Student: The target is a YceI family protein.

Target sequence: MKNLLYLFSLIFLPGILFSQSSFDLEKSKIKWTGKKITTESHWGSLYFSEANLFFDGLDLIKGKFIVDMNSMTVDDIQGRGKERLENHLRNDDFFGVSNHKEAILEFDSKSELSNGEYSVDANLTIKGITNPVVFKLKPKGDSYTANLIFDRTKFNVNYRSGNFFENLGDRLILDEVELAVTLVK

Starting minibinder: QDPWDFPDTPEDRRRRKRILRRRLRQLRRRIKDSNSSGGASGISLPSLKRQARYIAKALEEMDQEDQ

Computed backbone of the complex, before any changes:
């Protein structure tokens, strides 16, 4: 009789538990791309220090991603040029990494899976400044992909921006930064 | 030398001016089409206008330098 009562107690447990997907921080990756107005580009990598999605059934309800800004690399060039560009991207007139070691993307809003993807409204924080972003998150087996574009000038990353400097000619760097994200469990 | 800059020659500069003129024409067509029919690509009209303004200004500045 004790065992049947214990089994009946299990049947009547209340509530629905949220599920959490945590991603592998070494296998998950961000590819950043910055472009000059001539379409010449530099690109490289960023890595997460935290990467979590939260679900209620199939519905996406919350997410938090922390980017380690010290993980930033330039991958399209090698040697001294690579090192110089990496150092410049860390400087205060760019991402100011010494004072802003993390970039953060977070959301706490429901998105239903539709046509194989989620539409996500999130808050992106870079250099301590928060702005809204919208992106598509696409499940691919055990992983997810996303493409995100942000305006660096909304985060005080104004180096060679046409809104802040004159006489740049074709040395102007576009305000849009492109991110290609892969999340792997 | 600025770490963002690629090495170039006068021939590269002429090529870049031609590329910028082509892109400016393409952006102006997209802006015109977006005003009449709403954009199909999801790129915002303010972003298209900003890029066109940047390219037009860059071409003007490059032309002044060539004098």

Tutor: Every structure and every effect on binding here is a computed prediction, not a measurement.

Student: Trial 1 swaps the binder's F to Y at position 6, L to Q at 20, Y to F at 54 and E to L at 61. Is this variant predicted to bind more tightly than the start?

Tutor: No, less tightly. Originally, binder F6 rests against target K36, E40 and H42, and binder L20 against target I37 and T38. Binder Y54 hydrogen-bonds to target N163 and D175, and binder E61 to the target backbone at 167–169. The variant cannot be placed reliably, so no single swap can be blamed. The start remains the parent sequence, the best design so far.

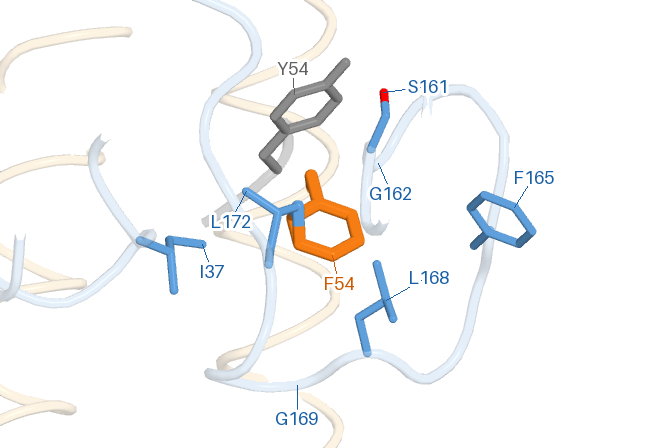
Y to F at position 54 near target G162, G169 and L172, with the old side chain gray, the new one orange and target residues blue. Each close-up shows one of several predicted models, with close polar atoms joined by dashes; the text follows the consensus of the predictions, so the two can differ.

Student: Trial 2 swaps D to Y at position 5 and F to Y at 6. Is the predicted effect on affinity enhancing, neutral or detrimental?

Tutor: Enhancing, and both swaps enter the parent sequence. In the binder's N-terminal loop, D5 forms salt bridges with target K36, R160 and R171. Its replacement lies against target K36, R171 and I173 and hydrogen-bonds to the backbone of D170 and L172. The pose shifts: binder Y6 meets target G81 and R84, while binder D8 and R15 pair with target R171 and E40, respectively. Either swap could drive the gain.

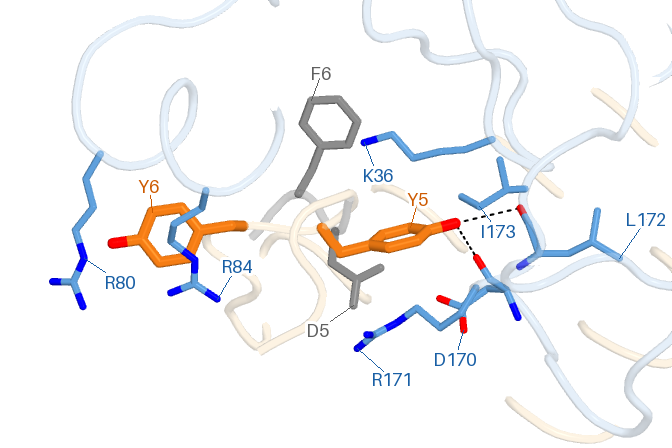
D to Y at position 5 and F to Y at 6, near target K36, R84 and R171.

Student: Trial 3 swaps Q to R at position 51. Is it tolerated without loss of predicted affinity?

Tutor: Yes, with affinity about unchanged. Q51, on the binder's second helix, has no lasting contact, whereas arginine reaches target L174 and forms a salt bridge with E176. Contacts also come and go in the binder's N-terminal loop, perhaps cancelling the benefit. The swap is not kept.

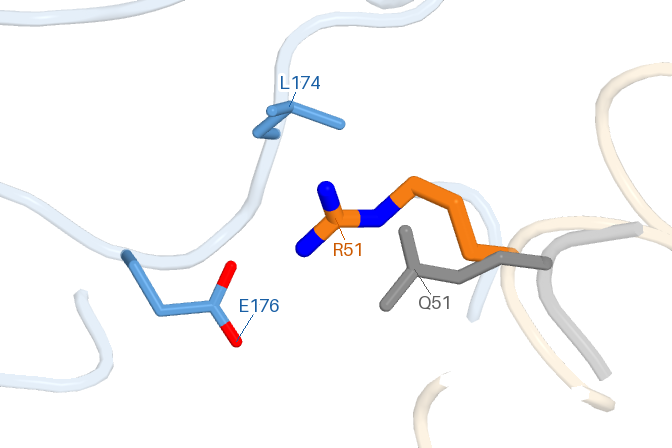
Q to R at position 51, near target L174 and E176.

Student: Trial 4 swaps R to H at position 23. Does that weaken or strengthen modelled binding?

Tutor: It weakens it. R23, on the binder's first helix, leans on target T39, which histidine only grazes, probably because it is shorter. The parent sequence stays.

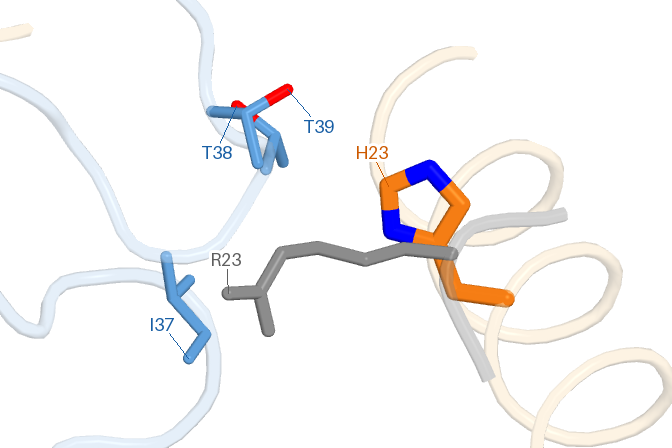
R to H at position 23, near target I37, T38 and T39.

Student: Trial 5 swaps D to Y at both positions 2 and 8. Would one expect weaker binding?

Tutor: Yes, far weaker binding is expected, so both are dropped. Binder D2 hydrogen-bonds to target Y159 and pairs with R160, while binder D8 pairs with target R171. The variant has no dependable pose, but removing negative charges beside these arginines is a plausible cause.

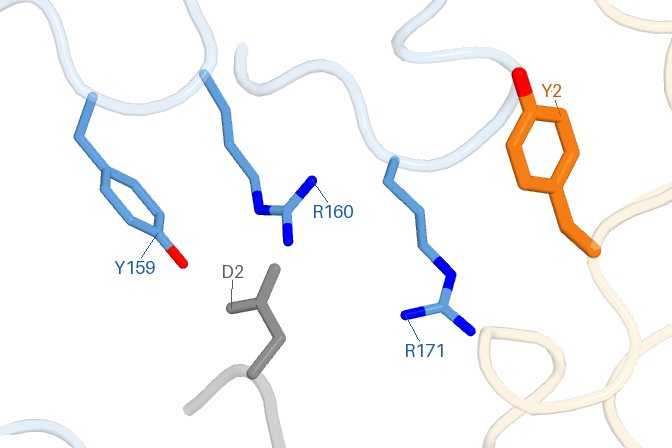
D to Y at position 2, overlaid on the earlier design's pose near target Y159, R160 and R171.

Student: Trial 6 swaps D to E at position 2. Is tighter binding predicted than for the parent sequence?

Tutor: No, much looser binding, with no convincing placement, so binder D2 stays. Glutamate keeps the charge but adds a methylene group. This suggests that the fit against target Y159 and R160 depends on aspartate's length, and that charge alone is insufficient.

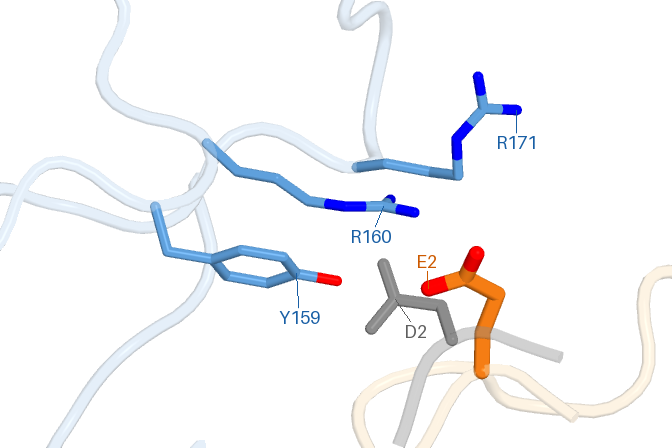
D to E at position 2, near target Y159, R160 and R171.

Student: Trial 7 swaps Y to D at position 6. How would you classify its effect on computed affinity?

Tutor: Strongly detrimental, and it is discarded. Binder Y6 lies against target G81 and R84, while the variant's pose is uncertain. An acid might seem suited to a nearby arginine, but the broad aromatic surface probably matters more here.

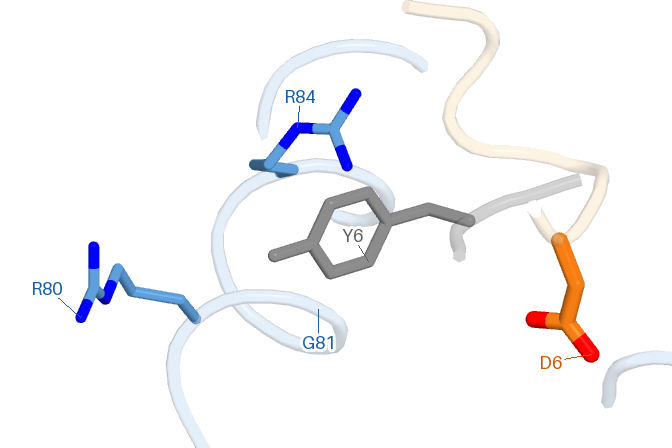
Y to D at position 6, near target R80, G81 and R84.

Student: Trial 8 swaps R to K at position 15, I to G at 19, R to H at 23 and A to V at 58. Does predicted affinity survive?

Tutor: Yes, it even improves, and all four join the parent sequence. Binder H23 keeps arginine's contact with target T39 and adds I37, including a hydrogen bond to its backbone. Binder V58 extends alanine's contact with target G169 to D170. Conversely, binder K15 only brushes target E40, formerly a salt-bridge partner, and binder G19 gives up most of isoleucine's contact with target T38 and E40. Histidine alone is unfavorable in trial 4, so its companions may help it settle, or may outweigh its cost.

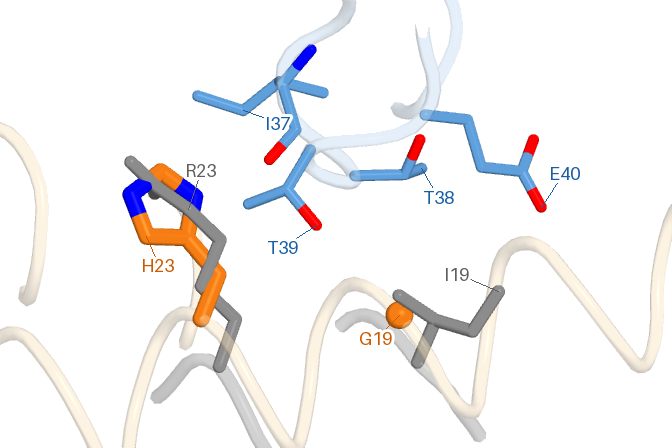
R to H at position 23 and I to G at 19, near target I37, T38, T39 and E40.

Student: Trial 9 swaps Q to R at position 51 in this new parent sequence. Does predicted binding weaken or strengthen?

Tutor: It strengthens, and R51 is kept. Where glutamine has no stable partner, arginine again pairs with target E176, but now rests on I37 rather than L174. The binder's N-terminal contacts also stay undisturbed, which may explain the difference from trial 3.

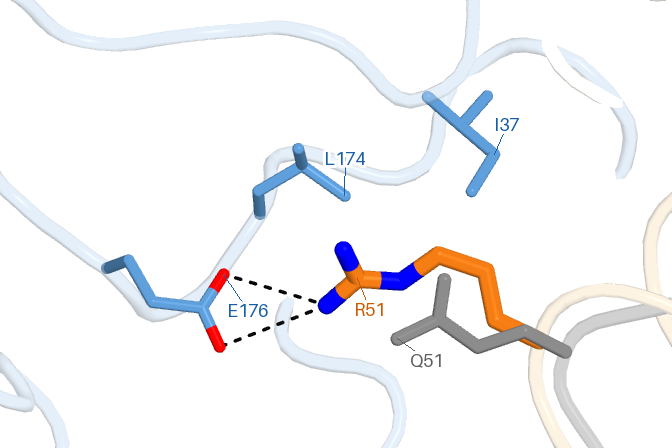
Q to R at position 51, near target I37, L174 and E176.

Student: Trial 10 swaps I to V at position 43. Should we expect it to bind less well?

Tutor: No, comparable binding is expected. I43, in the loop between the binder's helices, touches target E176, and the smaller valine loses that contact. It apparently contributes little. The parent sequence keeps isoleucine.

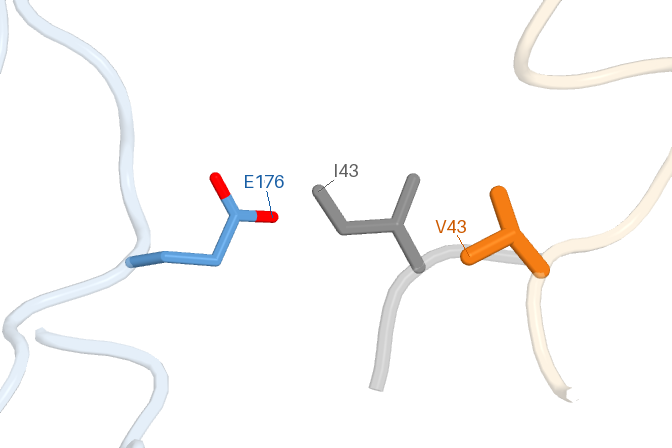
I to V at position 43, near target E176.

Student: Trial 11 swaps D to R at position 8, K to Y at 15, G to V at 19 and S to V at 41. Is modelled binding tighter?

Tutor: No, it is far weaker, and none is kept. In the parent sequence, binder D8 and K15 now form salt bridges with target R171 and E40, while binder G19 and S41 skim target T38 and I149. Putting arginine beside target R171 could cause repulsion, and tyrosine cannot replace lysine's charge. Without a trustworthy pose, though, the cause remains unresolved.

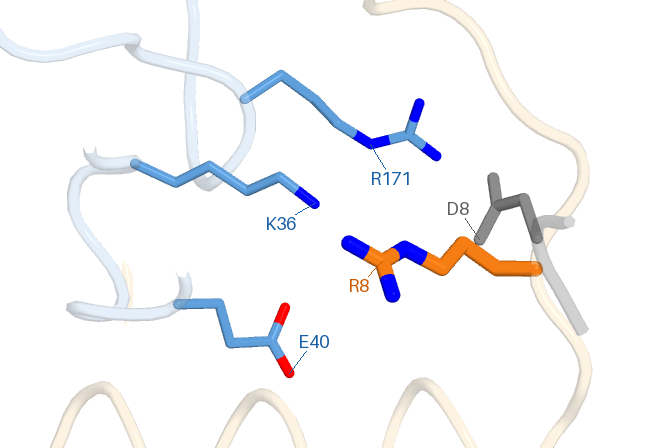
D to R at position 8, overlaid on the earlier design's pose near target K36, E40 and R171.

Student: Trial 12 swaps Y to D at position 5, Q to Y at 26, S to Q at 41 and R to Y at 51. Is that enhancing, neutral or detrimental to predicted affinity?

Tutor: Detrimental, so the parent sequence stands. Binder D5 trades tyrosine's packing and hydrogen bonds for a salt bridge with target R160. Binder positions 26 and 41 lose faint contacts with target T39 and I149. Binder Y51 touches target I37 and L174 and hydrogen-bonds to E176 and the D175 backbone, but gives up arginine's salt bridge. That loss may matter, although this trial cannot separate the swaps.

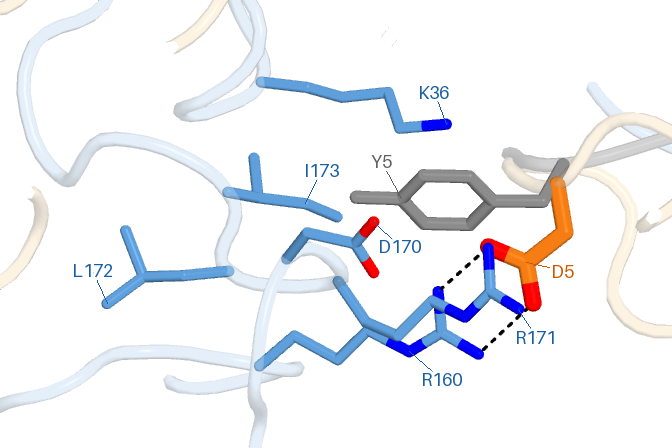
Y to D at position 5, near target K36, R160 and R171.

Student: Trial 13 swaps L to I at position 20 and I to K at 43. Are they tolerated without loss of computed affinity?

Tutor: No, a large loss is predicted, and both are dropped. Binder I20 retains leucine's contacts with target I37 and D170 but loses T38. Binder K43 loses contact with target E176 despite their opposite charges. Binder H23 and R51 also stop packing against target I37. Isoleucine's branching near the backbone might disturb this patch, but lysine could contribute too.

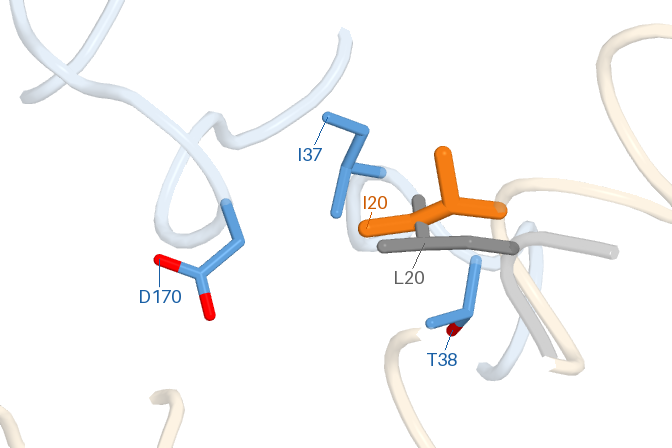
L to I at position 20, near target I37, T38 and D170.

Student: Trial 14 swaps only Y to D at position 5. Does that weaken or strengthen predicted binding?

Tutor: It strengthens it, and D5 returns to the parent sequence. Tyrosine lies against target K36 and R171 and hydrogen-bonds to the R171 and L172 backbone. Aspartate instead forms salt bridges with target K36 and R160, which seems to suit this basic patch, and binder R22 gains a hydrogen bond to target T39. Trial 12's loss therefore appears to involve its other swaps. Trial 2's gain may reflect binder Y6 or the different surrounding sequence.

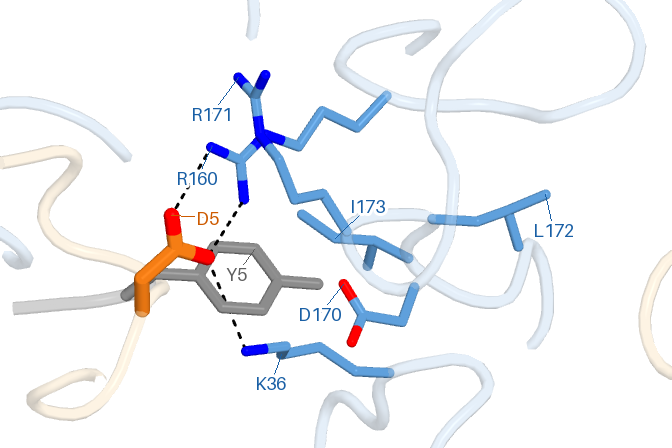
Y to D at position 5, near target K36, R160, R171 and L172.

Student: Trial 15 swaps S to K at position 47. Would one anticipate poorer binding?

Tutor: No, similar binding is predicted. S47, on the binder's second helix, has no persistent contact, while lysine forms salt bridges with target D151, D175 and E176. However, binder W4 loses contact with target G34 and L89 and its backbone hydrogen bond to target H42, possibly offsetting the gain. Serine stays.

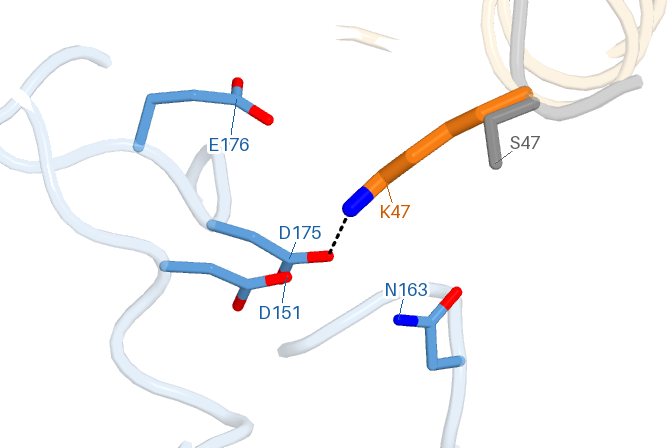
S to K at position 47, near target D151, D175 and E176.

Student: Trial 16 swaps S to V at position 41. Is this variant predicted to bind more tightly?

Tutor: No, about as tightly, and it is not kept. Binder S41 only grazes target I149, and valine finds no steady partner, suggesting a peripheral loop position. Binder D5 loses its salt bridge to target K36 without evident cost.

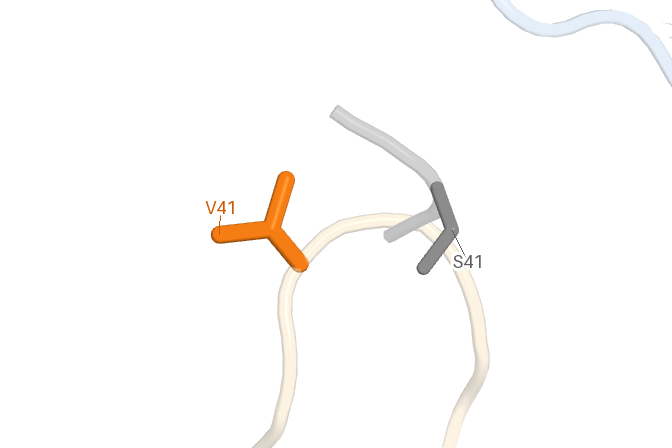
S to V at position 41, with the old binder overlaid on the new pose and no target residue close enough to draw.

Student: Trial 17 swaps Q to P at position 1, P to N at 3, R to I at 22 and S to W at 41. How does the predicted effect on affinity classify?

Tutor: As detrimental, so none is adopted. Hydrogen bonds from binder Q1's backbone to target R84 and from binder R22 to target T39 disappear, and binder W41 finds no stable contact. Binder P3 nestles against target R84, L85 and H88, whereas asparagine meets G81 and L85. Binder W4 gains target K36 but loses G34 and hydrogen bonds to H42 and H88. Proline's rigidity may help position the tryptophan, though no swap is isolated here.

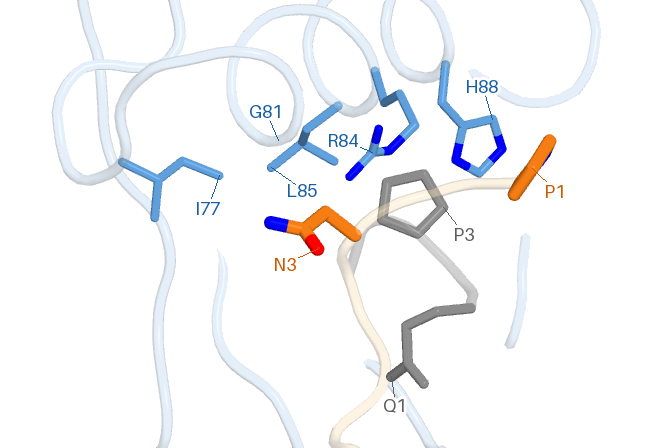
P to N at position 3 and Q to P at 1, near target G81, R84, L85 and H88.

Student: Which design comes out best overall?

Tutor: The one from trial 14, with a confidently modelled interface and far better predicted binding than the start. It carries F to Y at position 6, R to K at 15, I to G at 19, R to H at 23, Q to R at 51 and A to V at 58.

Final sequence: QDPWDYPDTPEDRRKRKRGLRRHLRQLRRRIKDSNSSGGASGISLPSLKRRARYIAKVLEEMDQEDQ

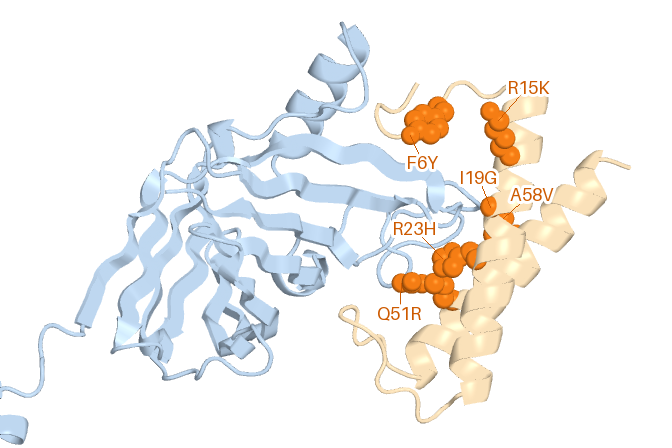
The final complex, with the target pale blue, the binder pale orange and side chains that differ from the start as orange spheres.

Student: What does this target want from a binder?

Tutor: The predictions favor an N-terminal loop that combines short acids with rings. Binder D2 and D5 face target Y159, R160 and K36, and binder P3 sits against the target helix around L85. Binder W4, never swapped, lies among target H42, L85, L89, F94 and I173. At binder position 6, tyrosine fares much better than aspartate.

On the binder's helices, they favor nonpolar packing by L20, Y54, I55 and V58 across target I37, T38, G169 and D170. Binder H23 offers a hydrogen bond to the target I37 backbone, and binder R51 a positive charge for target E176, though neither helps in every sequence context.

They argue against lengthening binder D2, and against the combinations that remove the acid at position 8, the proline at 3 or the leucine at 20. Valine at 41 or 43 offers little, and extra salt bridges bring no predicted gain in the trials where they come with losses around binder W4 and its contact with target L89.